Scientist: The target is a ribosomal subunit interface protein from the unclassified Parcubacteria group: MVIKLKGTQLELTPAIEQYVRQKLDSVRRLIVRIDASNVAEADVEIERTTRHHRRGLVYRAEINLALPKELLRAEALSEDIRLAVNEATEELRRQIKKYKAKLETQFRQARKINT

The starting nanobody, numbered sequentially along its chain, is: QVQLVESGGGLVQPGGSLRLSCAASGSDFSRSDKGWYRQAPGKQRELVAHIKRFGNTYYADSVKGRFTISRDNAKNTVYLQMNSLKPEDTAVYYCNEVDPSIRSYSVSDPDVYSSWGQGTQVTVSS

The predicted pose of the binder on its target:
Amino acid sequence: MVIKLKGTQLELTPAIEQYVRQKLDSVRRLIVRIDASNVAEADVEIERTTRHHRRGLVYRAEINLALPKELLRAEALSEDIRLAVNEATEELRRQIKKYKAKLETQFRQARKINT
Amino acid sequence: QVQLVESGGGLVQPGGSLRLSCAASGSDFSRSDKGWYRQAPGKQRELVAHIKRFGNTYYADSVKGRFTISRDNAKNTVYLQMNSLKPEDTAVYYCNEVDPSIRSYSVSDPDVYSSWGQGTQVTVSS
């Protein structure tokens, strides 16, 4: 899995970059069988928003995961950069599980038609 | 309120090129993710290309390296440059826009799109 990381209105420190890579390792493990060629791409954006009307939710994390036949998006806002990354990662994992279940259902249906 | 109008389709020989355009009105063009889908006769709609509001792009494997999606926020237009066209590229091509209120989604889920164009026919035949 290739990870591309972008900061918007903030500087990404090496510590934040390391944290993102550690959190996305759980994503990599979850997709290992559906990305056998290791060509999946995760585009990660972390943004400091300029709007302060909702105090405490100043960071946005967005993850776009490109799979062989699907593109998944997850987004979370939080008071803390690491918490935003965690929440977006957990949402992405939920989307991956939903996608894997959809694939399994499609295989079952295709086998019924052929039998 | 959002209206999407595709243009630039036509008949082309194999190996040829076409450029599709999608003009948008009635929306904040710069705030939404956009895409191109296609539907061949008797088949389901399939993703062709998707572009994020910040410019990141994604392509179906069948078109990767041959097709290029781009956006011009000043003209409220999304483009699909199609090169090295093949007979299997024959379809009606639709542009679409993701509902900006949806934070998490899969691009294959048709329910996340707030708008679809009427489509433009592309025919690749000798």

Every structure and change in binding here is predicted, not measured.

Is binding enhanced by K52Q, in the nanobody's CDR2?

Colleague: Yes, it is predicted to be. K52 hydrogen-bonds to target N64 but puts a positive charge near target R73. Glutamine keeps the bond without the charge, which probably relieves some repulsion. This variant becomes the baseline.

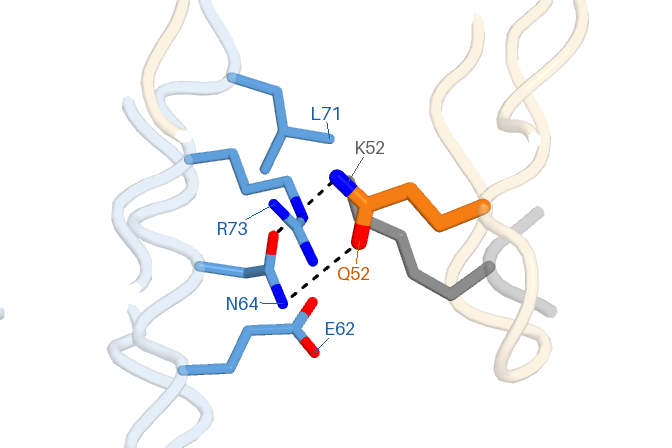
K52Q near target N64 and R73, with the old side chain gray, the new one orange and target residues blue. Here and below, any dashes link polar atoms that lie close in one sampled model; some don't hold up in repeat predictions, and the text doesn't count them.

Scientist: Would I regret ordering D33Y/V107H, in CDR1 and CDR3?

Colleague: Probably; predicted binding gets far worse. Binder D33 trades its salt bridge with target R73 for tyrosine hydrogen bonds to E62 and R73. H107 keeps valine's backbone pairing and side-chain contact with target L71, while binder D61 loses a salt bridge to target K69. Either mutation could be responsible, and neither is kept.

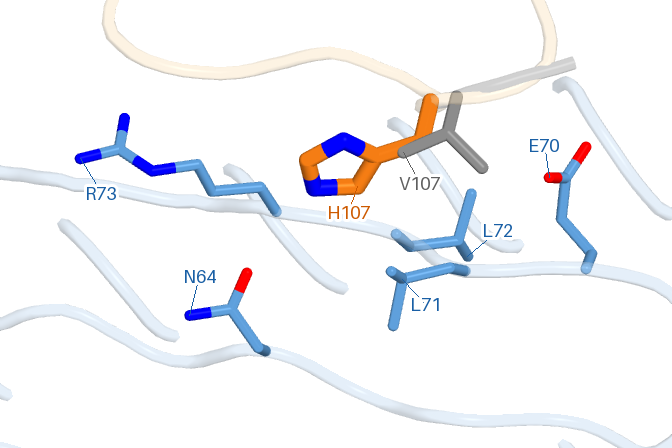
V107H beside target E70, L71 and R73.

Scientist: Does S104G/S108N, both in CDR3, undermine what the baseline does well?

Colleague: No, it builds on it in the predictions. S104 touches target A74 and bonds to the E75 backbone, whereas glycine's backbone bonds to Q95 on a target helix. N108 still bonds to target E70 and also reaches the K69 backbone. Glycine's flexibility and asparagine's reach may both help, even though binder R103 loses its bonds to target R73 and E75. The pair joins the baseline.

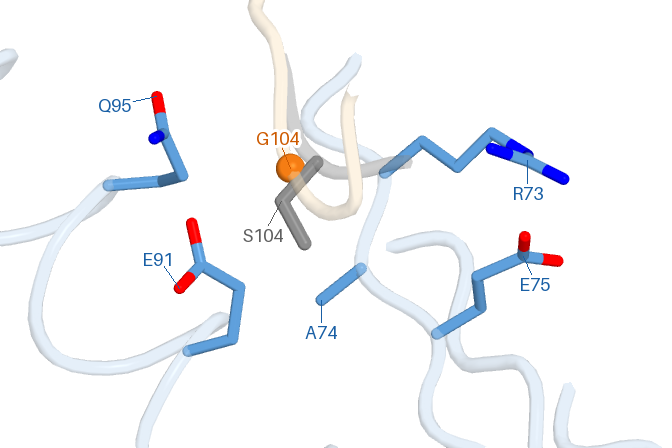
S104G near target A74, E75 and Q95.

Scientist: Does N56I in CDR2 strengthen binding?

Colleague: Yes, modelled binding improves. Asparagine only grazes target N64, while isoleucine rests against it, so the branched, nonpolar side chain seems to cover this patch of strand better. Binder Y58 and R103 also gain contact with target K69 and E91, respectively. I56 carries forward.

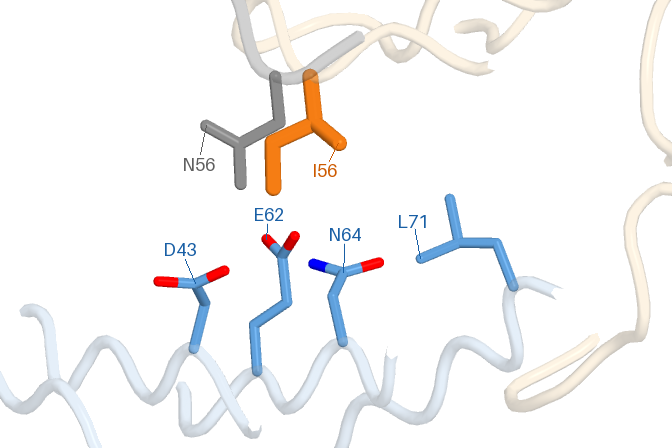
N56I with target D43, N64 and L71.

Scientist: Would R53Y/S106G, in CDR2 and CDR3, be a regrettable order?

Colleague: Not really; predicted binding is about unchanged. Binder R53 forms a salt bridge with target E75 but sits near the positive R73, and tyrosine makes no lasting contact. G106 gives up serine's hydrogen bond to target E70, while the backbones of binder V107 and N108 gain bonds to it. These changes may cancel out. The baseline stays.

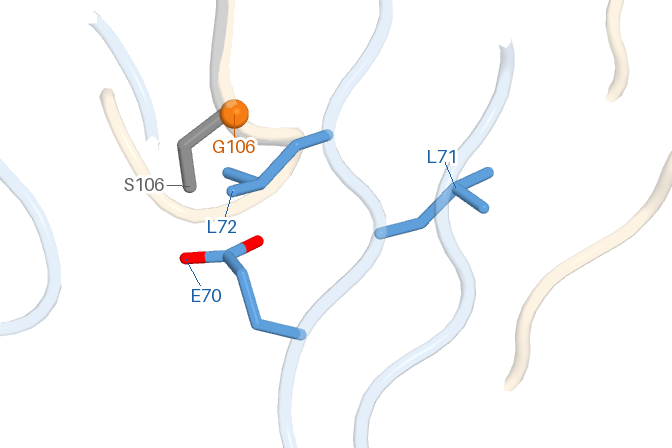
S106G beside target E70, L71 and L72.

Scientist: Does V107I weaken the baseline's hold?

Colleague: Yes, severely, according to the predictions. Both residues pair with the backbone of target L71 and lie against that leucine, so the contacts don't explain the drop. Perhaps there is no room for even one more carbon. Valine stays.

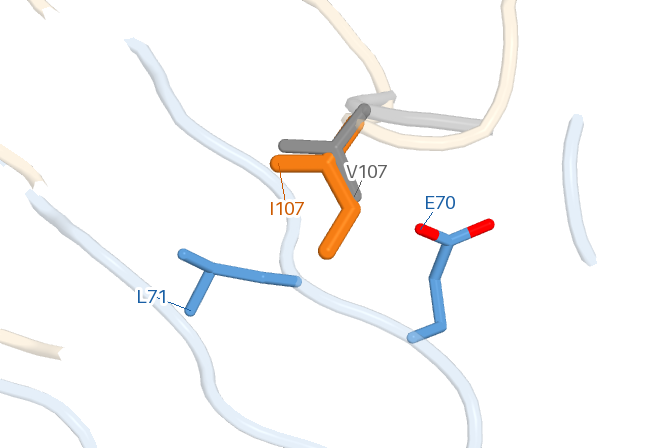
V107I next to target E70 and L71.

Scientist: Is binding improved by Y58M in CDR2?

Colleague: No, it is predicted to fall sharply. Y58 lies across target K69, E70 and L71 and hydrogen-bonds to the backbone of the first two. Methionine touches all three without those bonds, and its flexible chain may be a poor substitute for a flat, rigid ring. Tyrosine is retained.

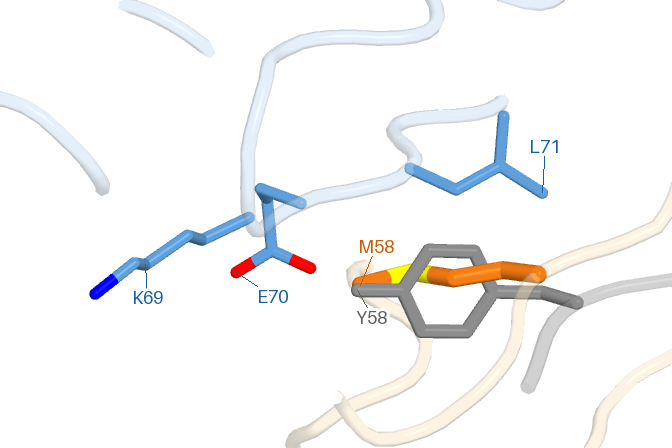
Y58M against target K69, E70 and L71.

Scientist: Would I be sorry to order G104Y?

Colleague: Probably; computed binding is much weaker. Tyrosine touches target A74, E91 and Q95, but glycine's backbone bond to Q95 disappears, as does the salt bridge from binder D109 to target K98. A bulky ring between the target's strand and helix may push CDR3 out of position. Glycine stays.

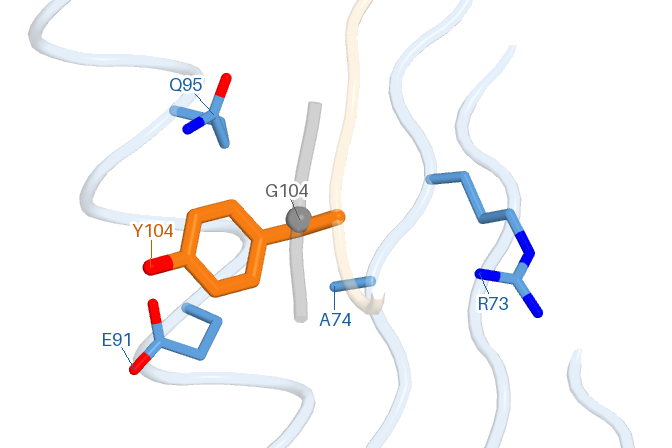
G104Y among target A74, E91 and Q95.

Scientist: Does Y105N in CDR3 undercut the baseline?

Colleague: Yes, the predicted loss is large. Asparagine keeps tyrosine's backbone pairing and contact with target R73, and even adds a hydrogen bond to it. However, binder I56 and Y58 lose contact with target N64 and K69, respectively. An aromatic ring can stack against arginine, and a small amide may not replace that. It isn't adopted.

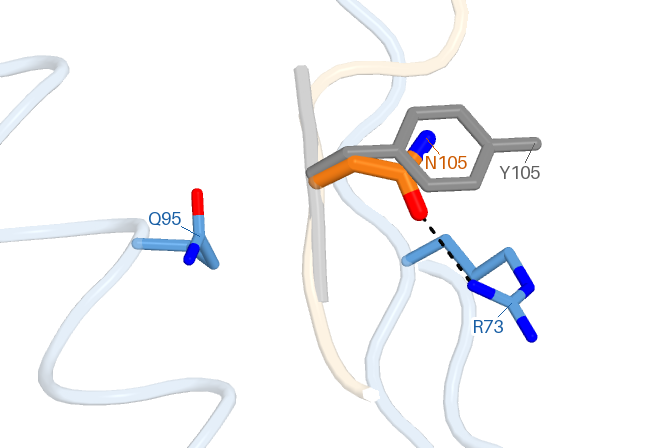
Y105N near target R73 and Q95.

Scientist: Does Y58N enhance binding?

Colleague: No, it is greatly diminished in the predictions. Asparagine touches only target L71, giving up tyrosine's contacts with K69 and E70. CDR3 gains some contacts but loses others, including the bridge from binder D109 to target K98. A short polar side chain apparently can't cover this surface, so Y58 remains.

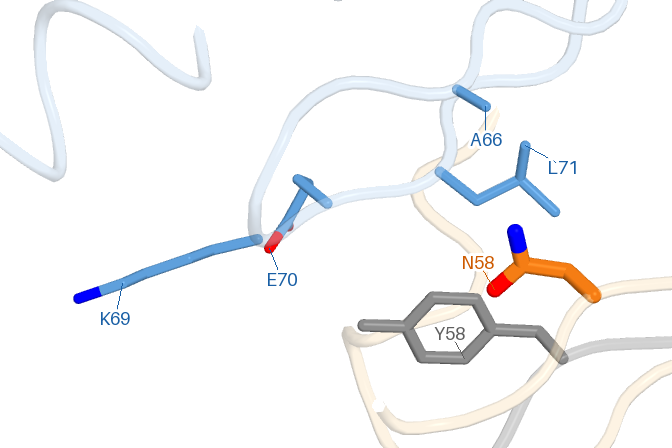
Y58N with target K69, E70 and L71.

Scientist: Is R53W/N108H something I'd regret ordering?

Colleague: Probably; predicted binding gets worse. Tryptophan loses arginine's salt bridge to target E75 and only brushes E45, R60 and E62. H108 still bonds to target E70 but lacks asparagine's bond to the K69 backbone. Either loss could matter, and the baseline stands.

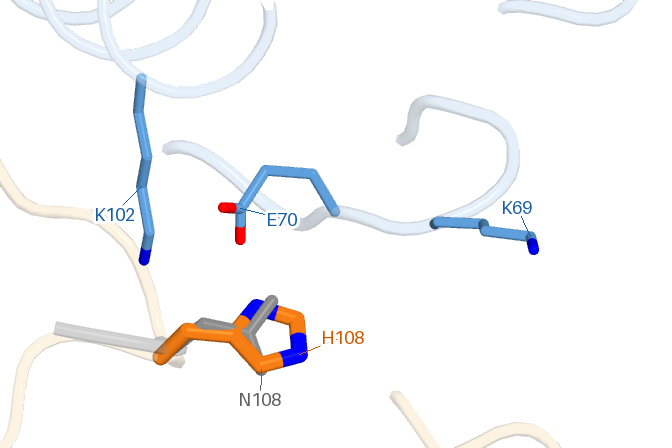
N108H near target K69, E70 and K102.

Scientist: Does R103N/D109Y, both in CDR3, compromise the baseline?

Colleague: Yes, it is predicted to be far worse. In the baseline, binder R103 pairs with the backbone of target E75 and touches E91, while D109 forms its salt bridge with target K98. The variant has no reliably modelled placement, so I can't describe new contacts or say which mutation does the harm. Both are dropped.

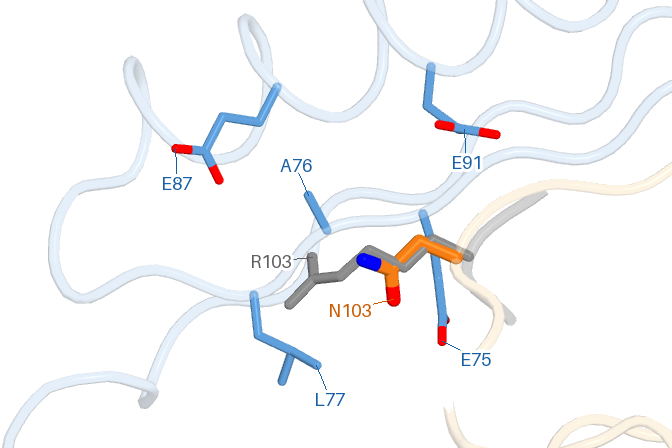
R103N with target E75, E87 and E91.

Scientist: Is binding stronger with Y105W/S106E?

Colleague: No, it is expected to be much weaker. Tryptophan still touches target R73 but loses tyrosine's backbone pairing with it. E106 gains a salt bridge to target K102, yet replaces serine's hydrogen bond to E70 with a negative charge beside that acid. Lost pairing and repulsion are both plausible causes, so neither gets sole blame. The baseline is unchanged.

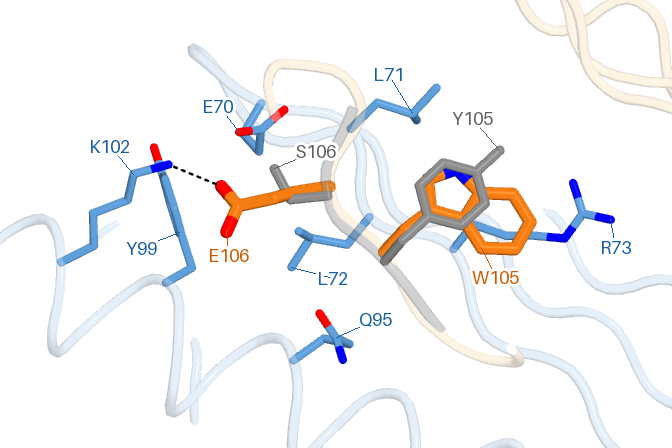
Y105W/S106E near target E70, R73 and K102.

Scientist: Would I regret F54G in CDR2?

Colleague: No, it improves predicted binding. Phenylalanine leans on target R60, whereas glycine makes no persistent contact, so the contacts don't account for the gain. Glycine may let the CDR2 turn adopt a more comfortable shape. This becomes the baseline.

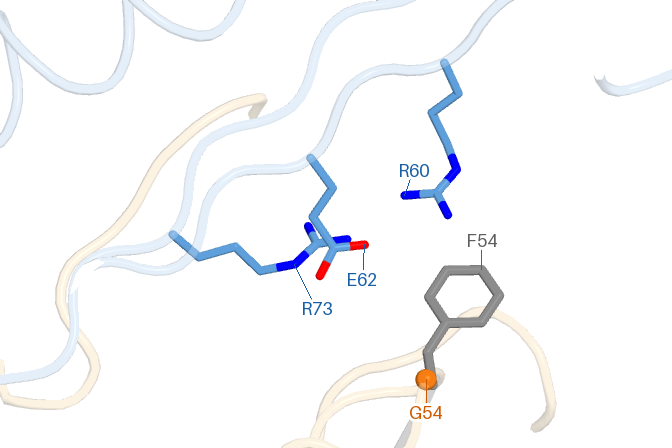
F54G near target R60, E62 and R73.

Scientist: Does Y58F undermine that baseline?

Colleague: No, it keeps pace in the predictions. Phenylalanine lacks tyrosine's hydrogen bonds to the backbone of target K69 and E70, but still lies across both and L71. Taken with the methionine and asparagine results, that suggests the ring matters more than the hydroxyl. With no clear gain, Y58 stays.

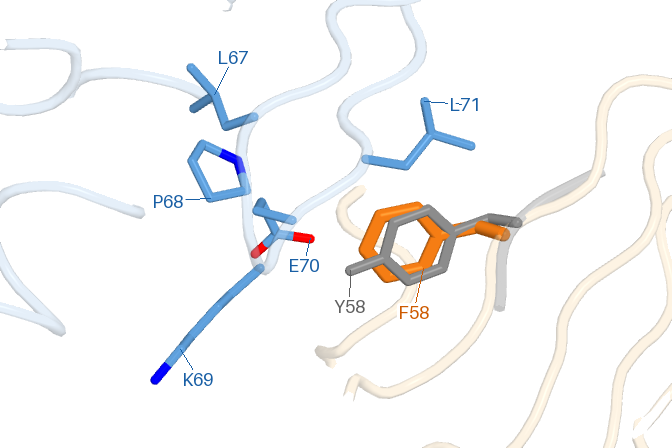
Y58F against target K69, E70 and L71.

Scientist: Is binding enhanced by V107F?

Colleague: No, modelled binding drops steeply. Phenylalanine keeps valine's contacts with target L71 and adds one with R73, but binder I56 and Y58 lose touch with target N64 and K69, respectively. As with isoleucine, the extra bulk seems not to fit, here perhaps displacing CDR2. Valine is kept.

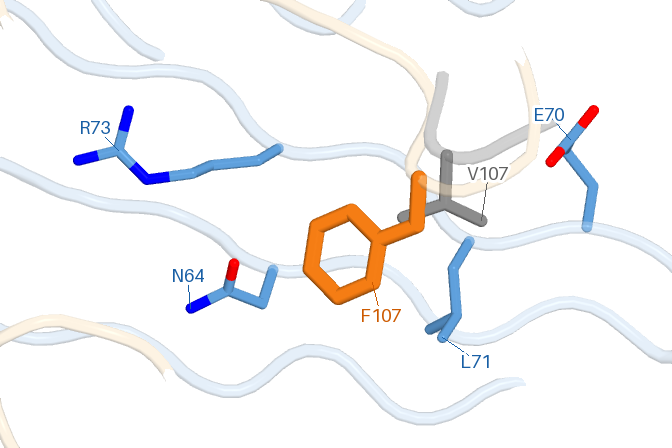
V107F among target N64, L71 and R73.

Scientist: Would Y105L be an order I'd regret?

Colleague: Probably; predicted binding is far poorer. Leucine preserves the backbone pairing and contact with target R73, but binder Q52, G104 and D109 lose interactions with target R73, Q95 and K98, respectively. Since asparagine also fares badly, tyrosine's ring may help seat the surrounding loops. Y105 stays.

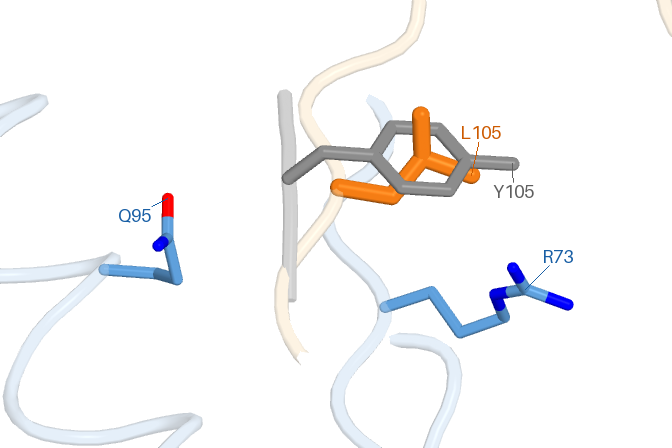
Y105L beside target R73 and Q95.

Scientist: Which design comes out best overall?

Colleague: The one carrying K52Q/F54G/N56I/S104G/S108N. It is predicted to bind far better than the starting nanobody, and its interface is modelled with confidence. Its sequence is: QVQLVESGGGLVQPGGSLRLSCAASGSDFSRSDKGWYRQAPGKQRELVAHIQRGGITYYADSVKGRFTISRDNAKNTVYLQMNSLKPEDTAVYYCNEVDPSIRGYSVNDPDVYSSWGQGTQVTVSS

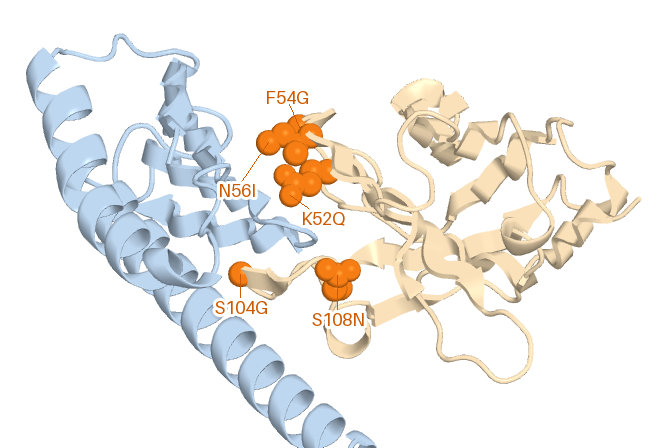
The final complex, with the target pale blue, the binder pale orange and side chains that differ from the start as orange spheres.

Scientist: What does this target want from a binder?

Colleague: The predictions favor a CDR3 that runs along the target's strand, with binder R103, Y105 and V107 pairing backbone to backbone with target E75, R73 and L71. Side chains matter even when that pairing survives: valine is preferred at 107 over the larger residues tried, and tyrosine at 105 over leucine or asparagine. Glycine suits 104, where the backbone bonds to target E91 and Q95. Binder N108 bonds to target K69 and E70, and salt bridges join binder D33 to target R73 and binder D109 to target K98, though none of these positions is varied alone.

In CDR2, they favor neutral glutamine at 52 near target N64 and R73, glycine at 54, nonpolar isoleucine at 56 against target N64, and an aromatic ring at 58 across target K69, E70 and L71, with its hydroxyl optional. They argue against lysine at 52, extra bulk at 107, a large ring at 104, and non-aromatic replacements at 58 or 105.